# A helical minibinder for a Caudoviricetes head-to-tail adaptor

The starting design was a 71-residue minibinder of two helices joined by a loop, set against a largely helical face of a head-to-tail adaptor from the tailed phages, Caudoviricetes.

Target sequence: MTADTNWGVTVEEVSALAPHVSIGNGPAAPVDLVFGKKADRVITTDEVQGFIAEVAGRVALRLADLGRITDGARAGALAQAAHDATVNGAASYLVAAAHPAGAINNDGGYAALLWSRYESAVDLLGLTLDGWIAALPVTAPAPTGKVSGFFPAPLFPDGGRS

Starting binder: SEADEEIMKLIELYQELSMIFLILLLLAAMIGDSPKAEEIAEKAAKVFKEARAAIKELIKKVKEKKEKKAS

Folding the sequences together gives this model.
Amino acid sequence: MTADTNWGVTVEEVSALAPHVSIGNGPAAPVDLVFGKKADRVITTDEVQGFIAEVAGRVALRLADLGRITDGARAGALAQAAHDATVNGAASYLVAAAHPAGAINNDGGYAALLWSRYESAVDLLGLTLDGWIAALPVTAPAPTGKVSGFFPAPLFPDGGRS
Amino acid sequence: SEADEEIMKLIELYQELSMIFLILLLLAAMIGDSPKAEEIAEKAAKVFKEARAAIKELIKKVKEKKEKKAS
Repeated sequence: MTADTNWGVTVEEVSALAPHVSIGNGPAAPVDLVFGKKADRVITTDEVQGFIAEVAGRVALRLADLGRITDGARAGALAQAAHDATVNGAASYLVAAAHPAGAINNDGGYAALLWSRYESAVDLLGLTLDGWIAALPVTAPAPTGKVSGFFPAPLFPDGGRS
Repeated sequence: SEADEEIMKLIELYQELSMIFLILLLLAAMIGDSPKAEEIAEKAAKVFKEARAAIKELIKKVKEKKEKKAS
């Protein structure tokens, strides 16, 4: 399981965490054909795959140094944790997409709960990776690879987005 | 509904187990590069993977039973 395979996450796994949301195969367009009444948005499999890919990419950025862990048991455990974090984040996107008015505030709702679990999971697995890398034998004073090429100039504050 | 509440409790259990798994991995990282850290990581990953599969199967069975009652 790697970032290239979205940590092995499937639509079925994401859907399991959002049992009240129906996933269809039709167009990804909202349908409000009843005056004064709003129909829930139909979410497609392709949209859920997009949520999975986006969240899996976010996890991959935090775990950019995973390849330095050569022990199969530790690398496998981190990949399993990345899988579970990706499921929570993608399920949050899915619930938010199904109920857009509630998702904007991220307060007290189920989408916000899933996102909080995702953020906590990414923080914990990232700290775990950092700790294992710090414990690796060091033969040079300061070899650090820097992640480059994604967001060279964001001006947003550091305060967390939770 | 009663079936929906049961499904949500199973989801909560899965998420609690996921957090325990992550804490065990962090504890293994505090031990450092040793055979004990490898053992903790391997055992935690196996237990959590099995627990997730079992919970997913239970959710599926609850949904199937709910759909049979509705028909």

The binder's first helix ran from target Pro19, past Asp84 and a nonpolar stretch around Ala77 and Leu124, to Trp132. Its second helix returned from target Arg74 toward Glu13. Every structure and binding outcome here was computed, not measured. Each candidate carried swaps made on the template, the best design up to that point.

## Y14G and A29L

Binder Tyr14 had packed against target Leu17 and hydrogen-bonded to Asp84, while binder Ala29 rested on Thr128 and Trp132. In this binder, Y14G with A29L sharply reduced predicted binding. No reliable pose emerged. Glycine removed the ring and hydroxyl, and leucine may have crowded a tight spot; either could have been responsible.

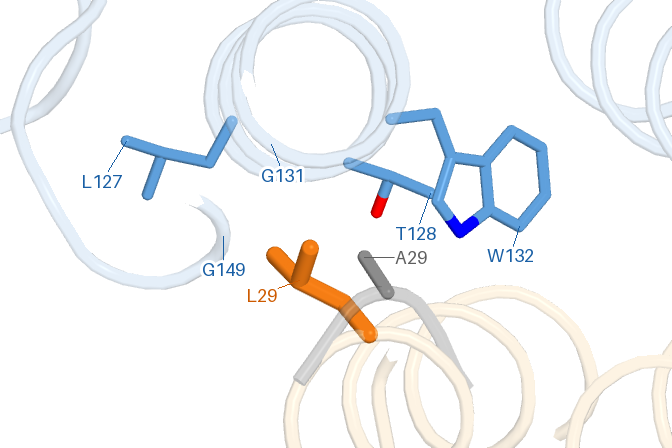
A29L, with the old side chain in gray, the new one in orange and target residues, including Thr128 and Trp132, in blue. These views use one predicted model apiece and draw its polar contacts as dashes; the text follows the consensus of the predictions, so the two can differ.

## F21L and K49A

Binder Phe21 had covered target Ala77, Gln80 and Ala81, whereas binder Lys49 only grazed Gln80. With F21L and K49A logged, predicted affinity worsened greatly. The binder could not be placed with confidence. Small alanines leave a shallow surface that a broad ring may fill better than leucine.

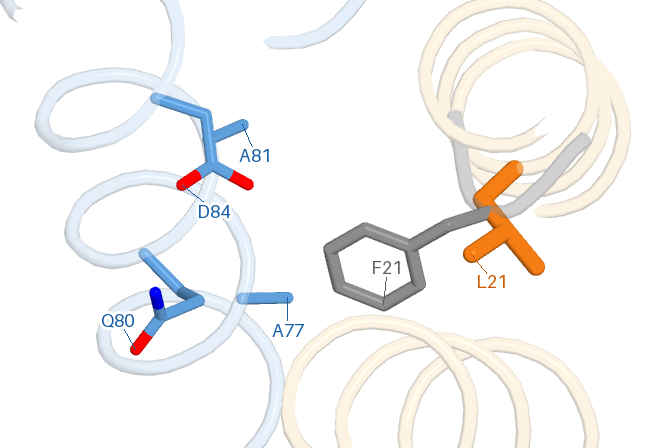
F21L beside target Ala77, Gln80 and Ala81.

## M19Q and A29G

Binder Met19 had brushed target Ser120 and Leu124, and binder Ala29 sat against Thr128 and Trp132. What M19Q and A29G did to modelled binding was weaken it severely. The pose became uncertain. Glycine lacks alanine's methyl and tends to loosen helices, though the more polar Gln19 may also have contributed.

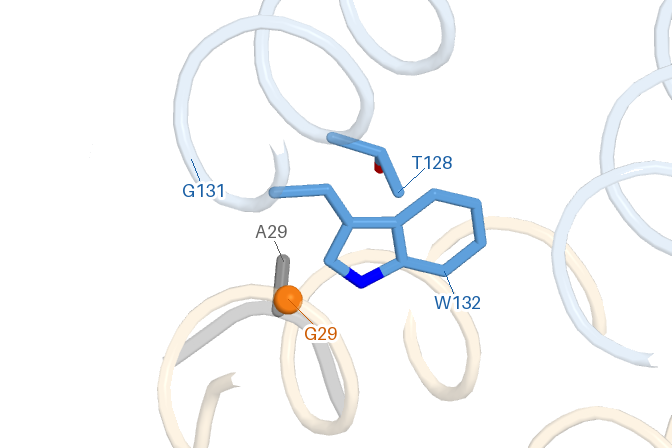
A29G near target Thr128 and Trp132.

## F21T and E38L

Binder Phe21 had lain over target Ala77, Gln80 and Ala81, and binder Glu38 against the similarly charged Asp71. Against the target, F21T with E38L made for a much worse predicted binder. No dependable pose was found. Any relief of charge repulsion was perhaps outweighed by trading the ring for a small, polar threonine.

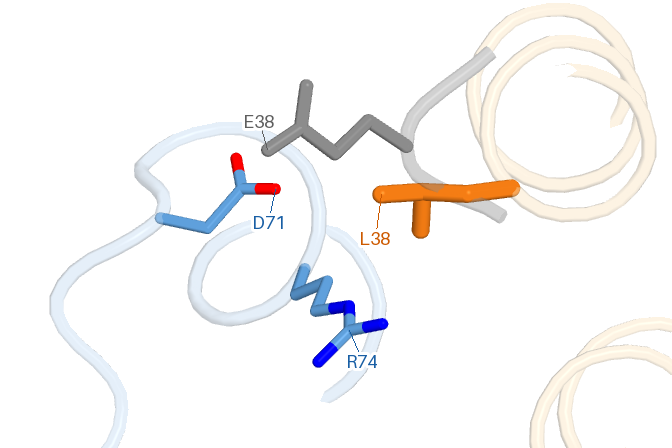
E38L beside target Asp71 and Arg74.

## D33E and F48L

In the binder, loop residue Asp33 had formed a salt bridge with target Arg74, and Phe48 leaned on target Asp84. In a word, the prediction for D33E with F48L was worse, and by a wide margin. The model settled on no clear arrangement. Glutamate kept the charge, but its extra length may have disturbed the loop; leucine's part could not be separated.

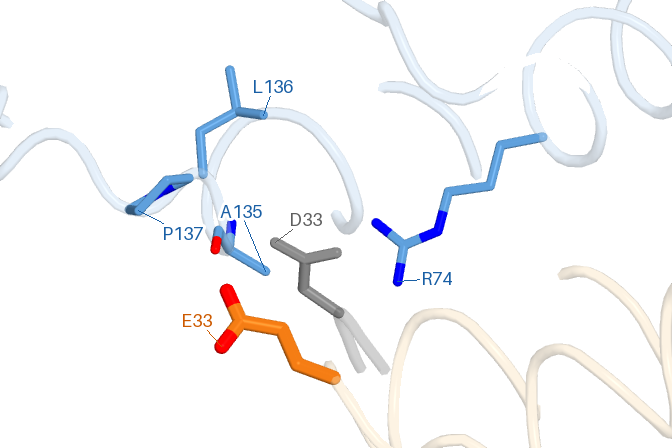
D33E near target Arg74 and Pro137.

## L22V and K49N

Binder Leu22 had packed against target Ala121 and Leu124, with binder Lys49 at the edge of Gln80. In this binder, L22V with K49N reduced predicted binding. Val22 touched target Leu124 and Leu125 but no longer Ala121, and Asn49 still skimmed Gln80. Despite some new contacts elsewhere, the shorter valine may have filled this patch less well, and both replacements suit helices poorly.

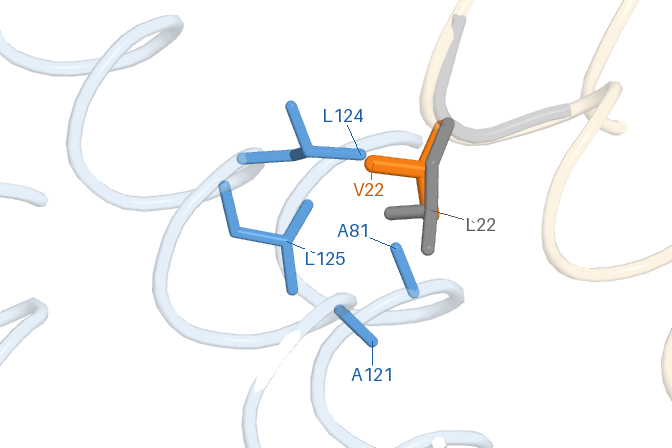
L22V among target Ala121, Leu124 and Leu125.

## G32E and F48L

Binder Gly32, in the loop, had lightly touched target Arg74, Trp132 and Ala135, while binder Phe48 met Asp84. Once G32E and F48L were logged, computed affinity fell steeply. There was no trustworthy pose. The turn may have needed glycine's flexibility, but F48L had now appeared in two large losses and was also suspect.

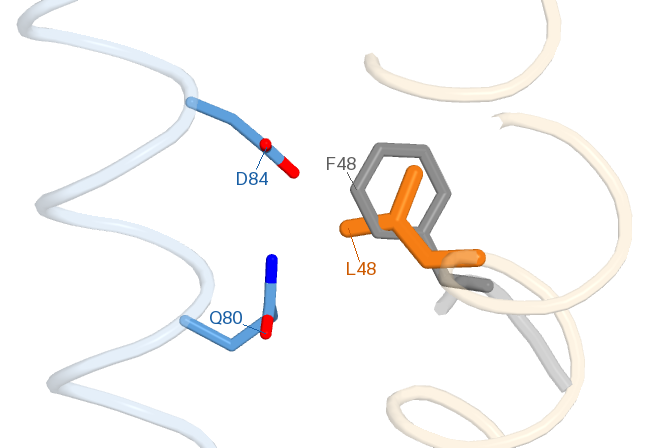
F48L next to target Gln80 and Asp84.

## E42Q and K49E

Binder Glu42 and Lys49 had made only glancing contact with target Ala73 and Gln80, respectively. The predicted effect of E42Q and K49E on binding was to weaken it. Gln42 packed against Ala73, while Glu49 had no lasting partner. These small contact changes did not explain the drop, though an added acid might be unwelcome on a face bearing target Asp84.

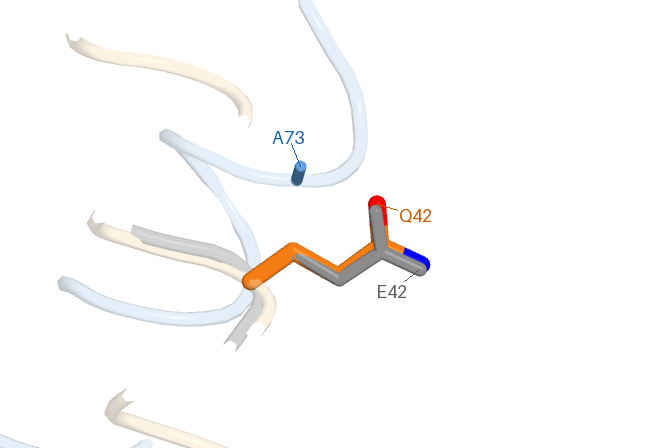
E42Q beside target Ala73.

## I59V and K65F

Neither Ile59 nor Lys65, both late in the binder's second helix, had held a steady target contact. I59V with K65F made for a far better predicted binder, which became the template.

The pose shifted. Val59 packed against target Glu12 and Glu13, although Phe65 still lacked a consistent partner. Binder Phe48 gained contact with target Gln80, binder Arg52 paired with Glu13, and binder Glu38 left its like-charged neighbor Asp71. The gain probably came from this reseating as a whole, and neither swap could be credited alone.

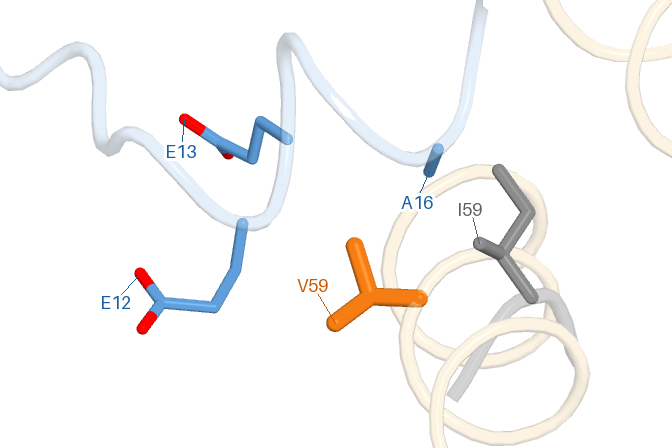
I59V near target Glu12, Glu13 and Ala16, with the old binder laid onto the new pose.

## L26T and V62I

Binder Leu26 had packed on target Leu127 and made a backbone hydrogen bond with Thr128; binder Val62 rested on Ala16 and Pro19. The predicted verdict on L26T with V62I was much worse. Thr26 hydrogen-bonded to target Thr128 and the Leu124 backbone, but the pose moved. Ile62 lost steady contact, and binder Lys66 let go of Ser15 and Pro19. The new polar bonds apparently could not repay the lost packing.

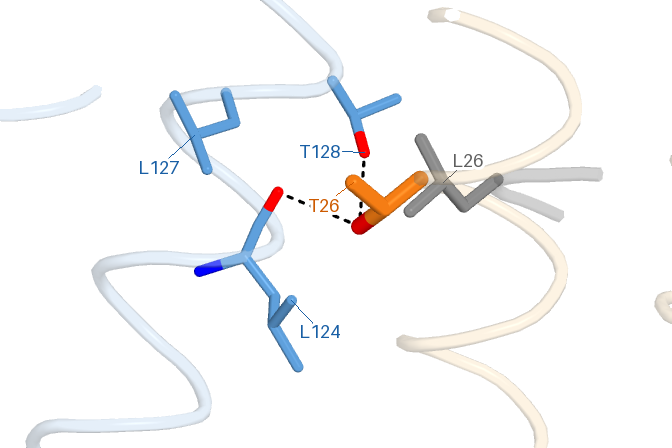
L26T beside target Leu124, Leu127 and Thr128.

## A29V and V62N

Binder Ala29 had nestled against target Thr128 and Trp132, and binder Val62 against Ala16 and Pro19. In this binder, A29V with V62N greatly reduced expected binding. No convincing pose remained. Branched valine may have been too bulky at position 29, and asparagine too polar at 62.

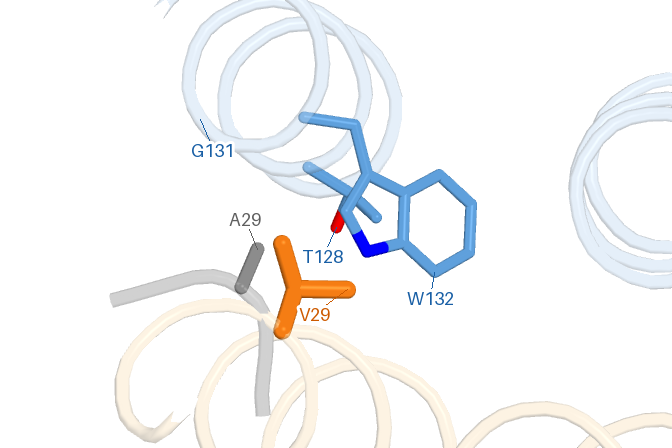
A29V against target Thr128 and Trp132.

## L25Y and V62I

Binder Leu25 had touched target Ala77, with binder Val62 on Ala16 and Pro19. Logging L25Y and V62I left predicted affinity far lower. The binder's placement was unresolved. Tyrosine may have overfilled the space at Ala77, while a second large loss involving V62I hinted that position 62 had little spare room.

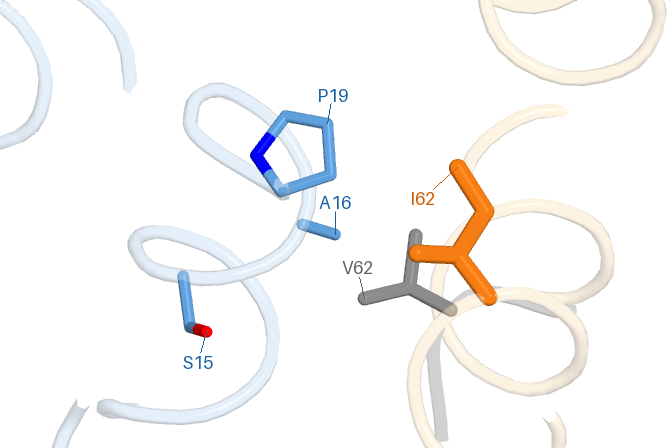
V62I near target Ala16 and Pro19, with the variant laid onto the earlier design's pose.

## D4E and I55Q

Binder Asp4 had made no steady target contact, and binder Ile55 lay against target Glu13. What D4E and I55Q did to predicted binding was strengthen it, and this candidate became the template.

The longer Glu4 reached target His20. Gln55 kept the packing on Glu13 and added a hydrogen bond, which isoleucine's side chain could not offer. Binder Lys66 gained a bond to the target's Ala18 backbone, while binder Arg52 lost its Glu13 salt bridge. Either swap could have helped.

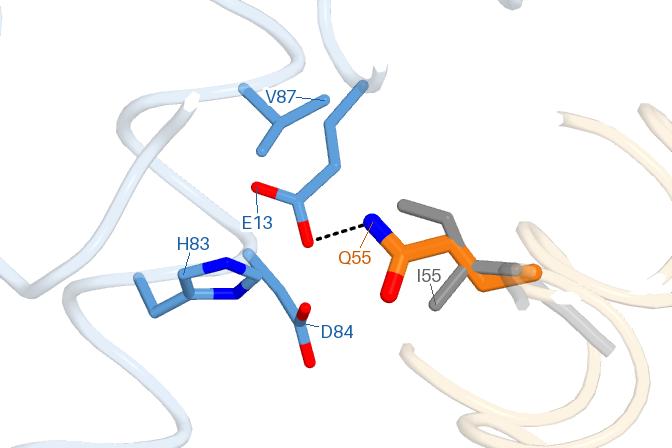
I55Q with target Glu13, His83 and Asp84.

## F48N and K66Y

Binder Phe48 had packed on target Gln80. Binder Lys66 had touched target Pro19 and hydrogen-bonded to the Ser15 side chain and the backbone of Ser15, Ala18 and Val21. F48N with K66Y made for an essentially unchanged predicted binder, and the template stayed.

Asn48 hardly reached Gln80, but binder Phe21 and Arg52 moved against it. Tyr66 packed on Pro19 and bonded to its backbone. These contacts may have offset the loss of the lysine's bonds and of the Gln55 bond to target Glu13.

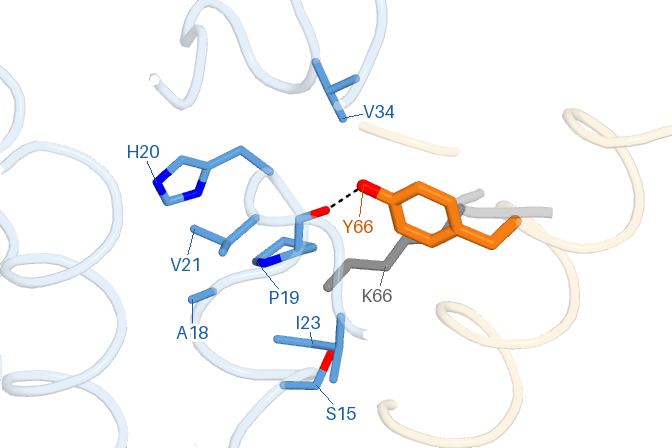
K66Y beside target Ser15, Pro19 and His20.

## F48R and K66R

Here too, binder Phe48 had met target Gln80, and binder Lys66 had held the stretch from Ser15 to Val21. Summed up in a word, F48R with K66R was predicted to be neutral, so neither was kept. Arg66 reproduced the lysine's hydrogen bonds. Arg48 formed a salt bridge with target Asp84, but binder Arg52 switched from Asp84 to Glu13, suggesting an exchange of partners with no net gain.

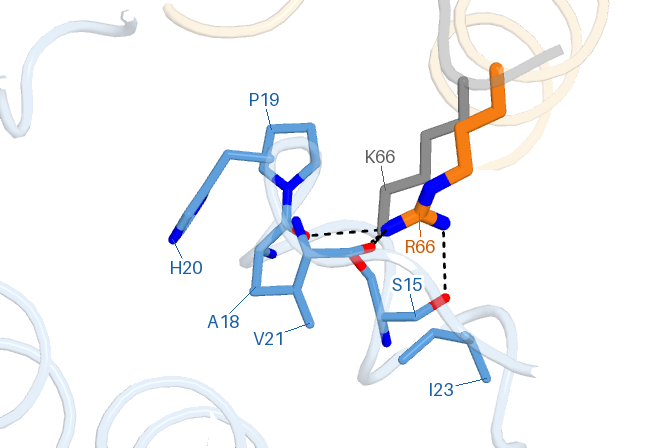
K66R near target Ser15, Ala18 and Val21.

## Q15D and V59I

Binder Gln15 had hydrogen-bonded to target Asn88 and packed on Arg117; binder Val59 touched Glu12 and Glu13. In this binder, Q15D with V59I did not appreciably alter predicted binding, and the template stood. Asp15 traded the Asn88 bond for a salt bridge with Arg117. Ile59 kept valine's contacts, suggesting that the earlier gain did not strictly require valine.

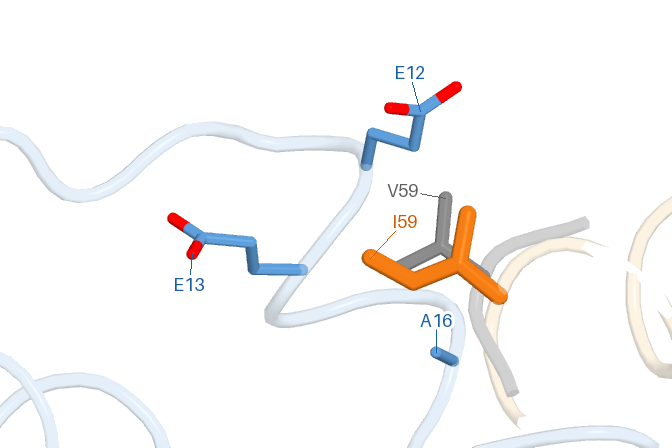
V59I beside target Glu12 and Glu13.

## K63E and K66R

Binder Lys63 had formed a salt bridge with target Glu12, and binder Lys66 had bonded to Ser15, Ala18 and Val21. With K63E and K66R logged, computed affinity was roughly maintained, and the template was retained. Glu63 scarcely touched Glu12, while Arg66 again preserved the hydrogen bonds. The lost salt bridge was probably worth little, as is common for exposed pairs.

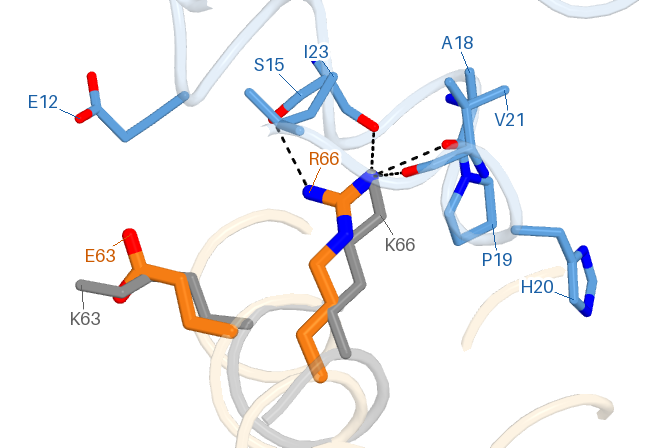
K66R and K63E with target Glu12, Ser15, Ala18 and Val21.

## A29G and K66F

Binder Ala29 had packed on target Thr128 and Trp132, with binder Lys66 bonded into the loop around Pro19. The modelled effect of A29G and K66F was to weaken binding greatly. Gly29 only brushed Trp132, and binder Leu26 lost its backbone bond with Thr128. Phe66 kept the Pro19 packing but made no hydrogen bonds. Since tyrosine had been tolerated there, ring size seemed a less likely cause than the missing bonds or the glycine.

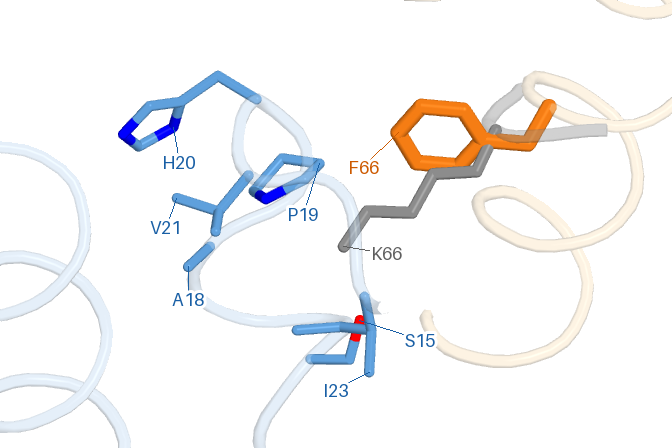
K66F beside target Ser15, Ala18 and Pro19.

## The resulting design and the target's preferences

The best design carried D4E, I55Q, I59V and K65F. It was predicted to bind far better than the start, with a confidently modelled interface in which binder Phe65 now packed on target Pro19 and His20.

Final binder: SEAEEEIMKLIELYQELSMIFLILLLLAAMIGDSPKAEEIAEKAAKVFKEARAAQKELVKKVKEFKEKKAS

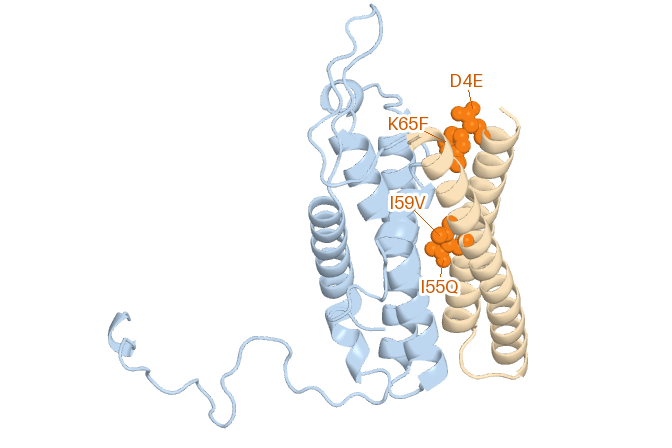
The whole final complex, with the target pale blue, the binder pale orange and side chains that differ from the start as orange spheres.

Because swaps came in pairs, each positional preference was an inference. Along the binder's first helix, the predictions favored closely fitted nonpolar packing: Phe21 and Leu25 over target Ala77, Leu22 and Leu26 along Ala121 to Leu127, and a small Ala29 against Thr128 and Trp132. Binder Tyr14 supplied both packing and a hydrogen bond at target Asp84.

Around target Glu13 to Val21, they favored the binder's Glu4 and Phe65 beside His20, a polar Gln55, a compact Val62 and a hydrogen-bond donor at position 66. Binder positions 15, 59 and 63 accepted the alternatives tried, and position 48 took asparagine or arginine in the later template.

The predictions argued against shrinking binder Tyr14, Phe21 or Leu22, enlarging Leu25, putting threonine at 26, or replacing Ala29 or Val62. Candidates altering the Gly32–Asp33 loop, both also carrying F48L, fared poorly, as did those replacing Lys49. An added salt bridge or hydrogen bond did not reliably improve modelled binding, and the predictions favored keeping the snug packing intact while adjusting its edges.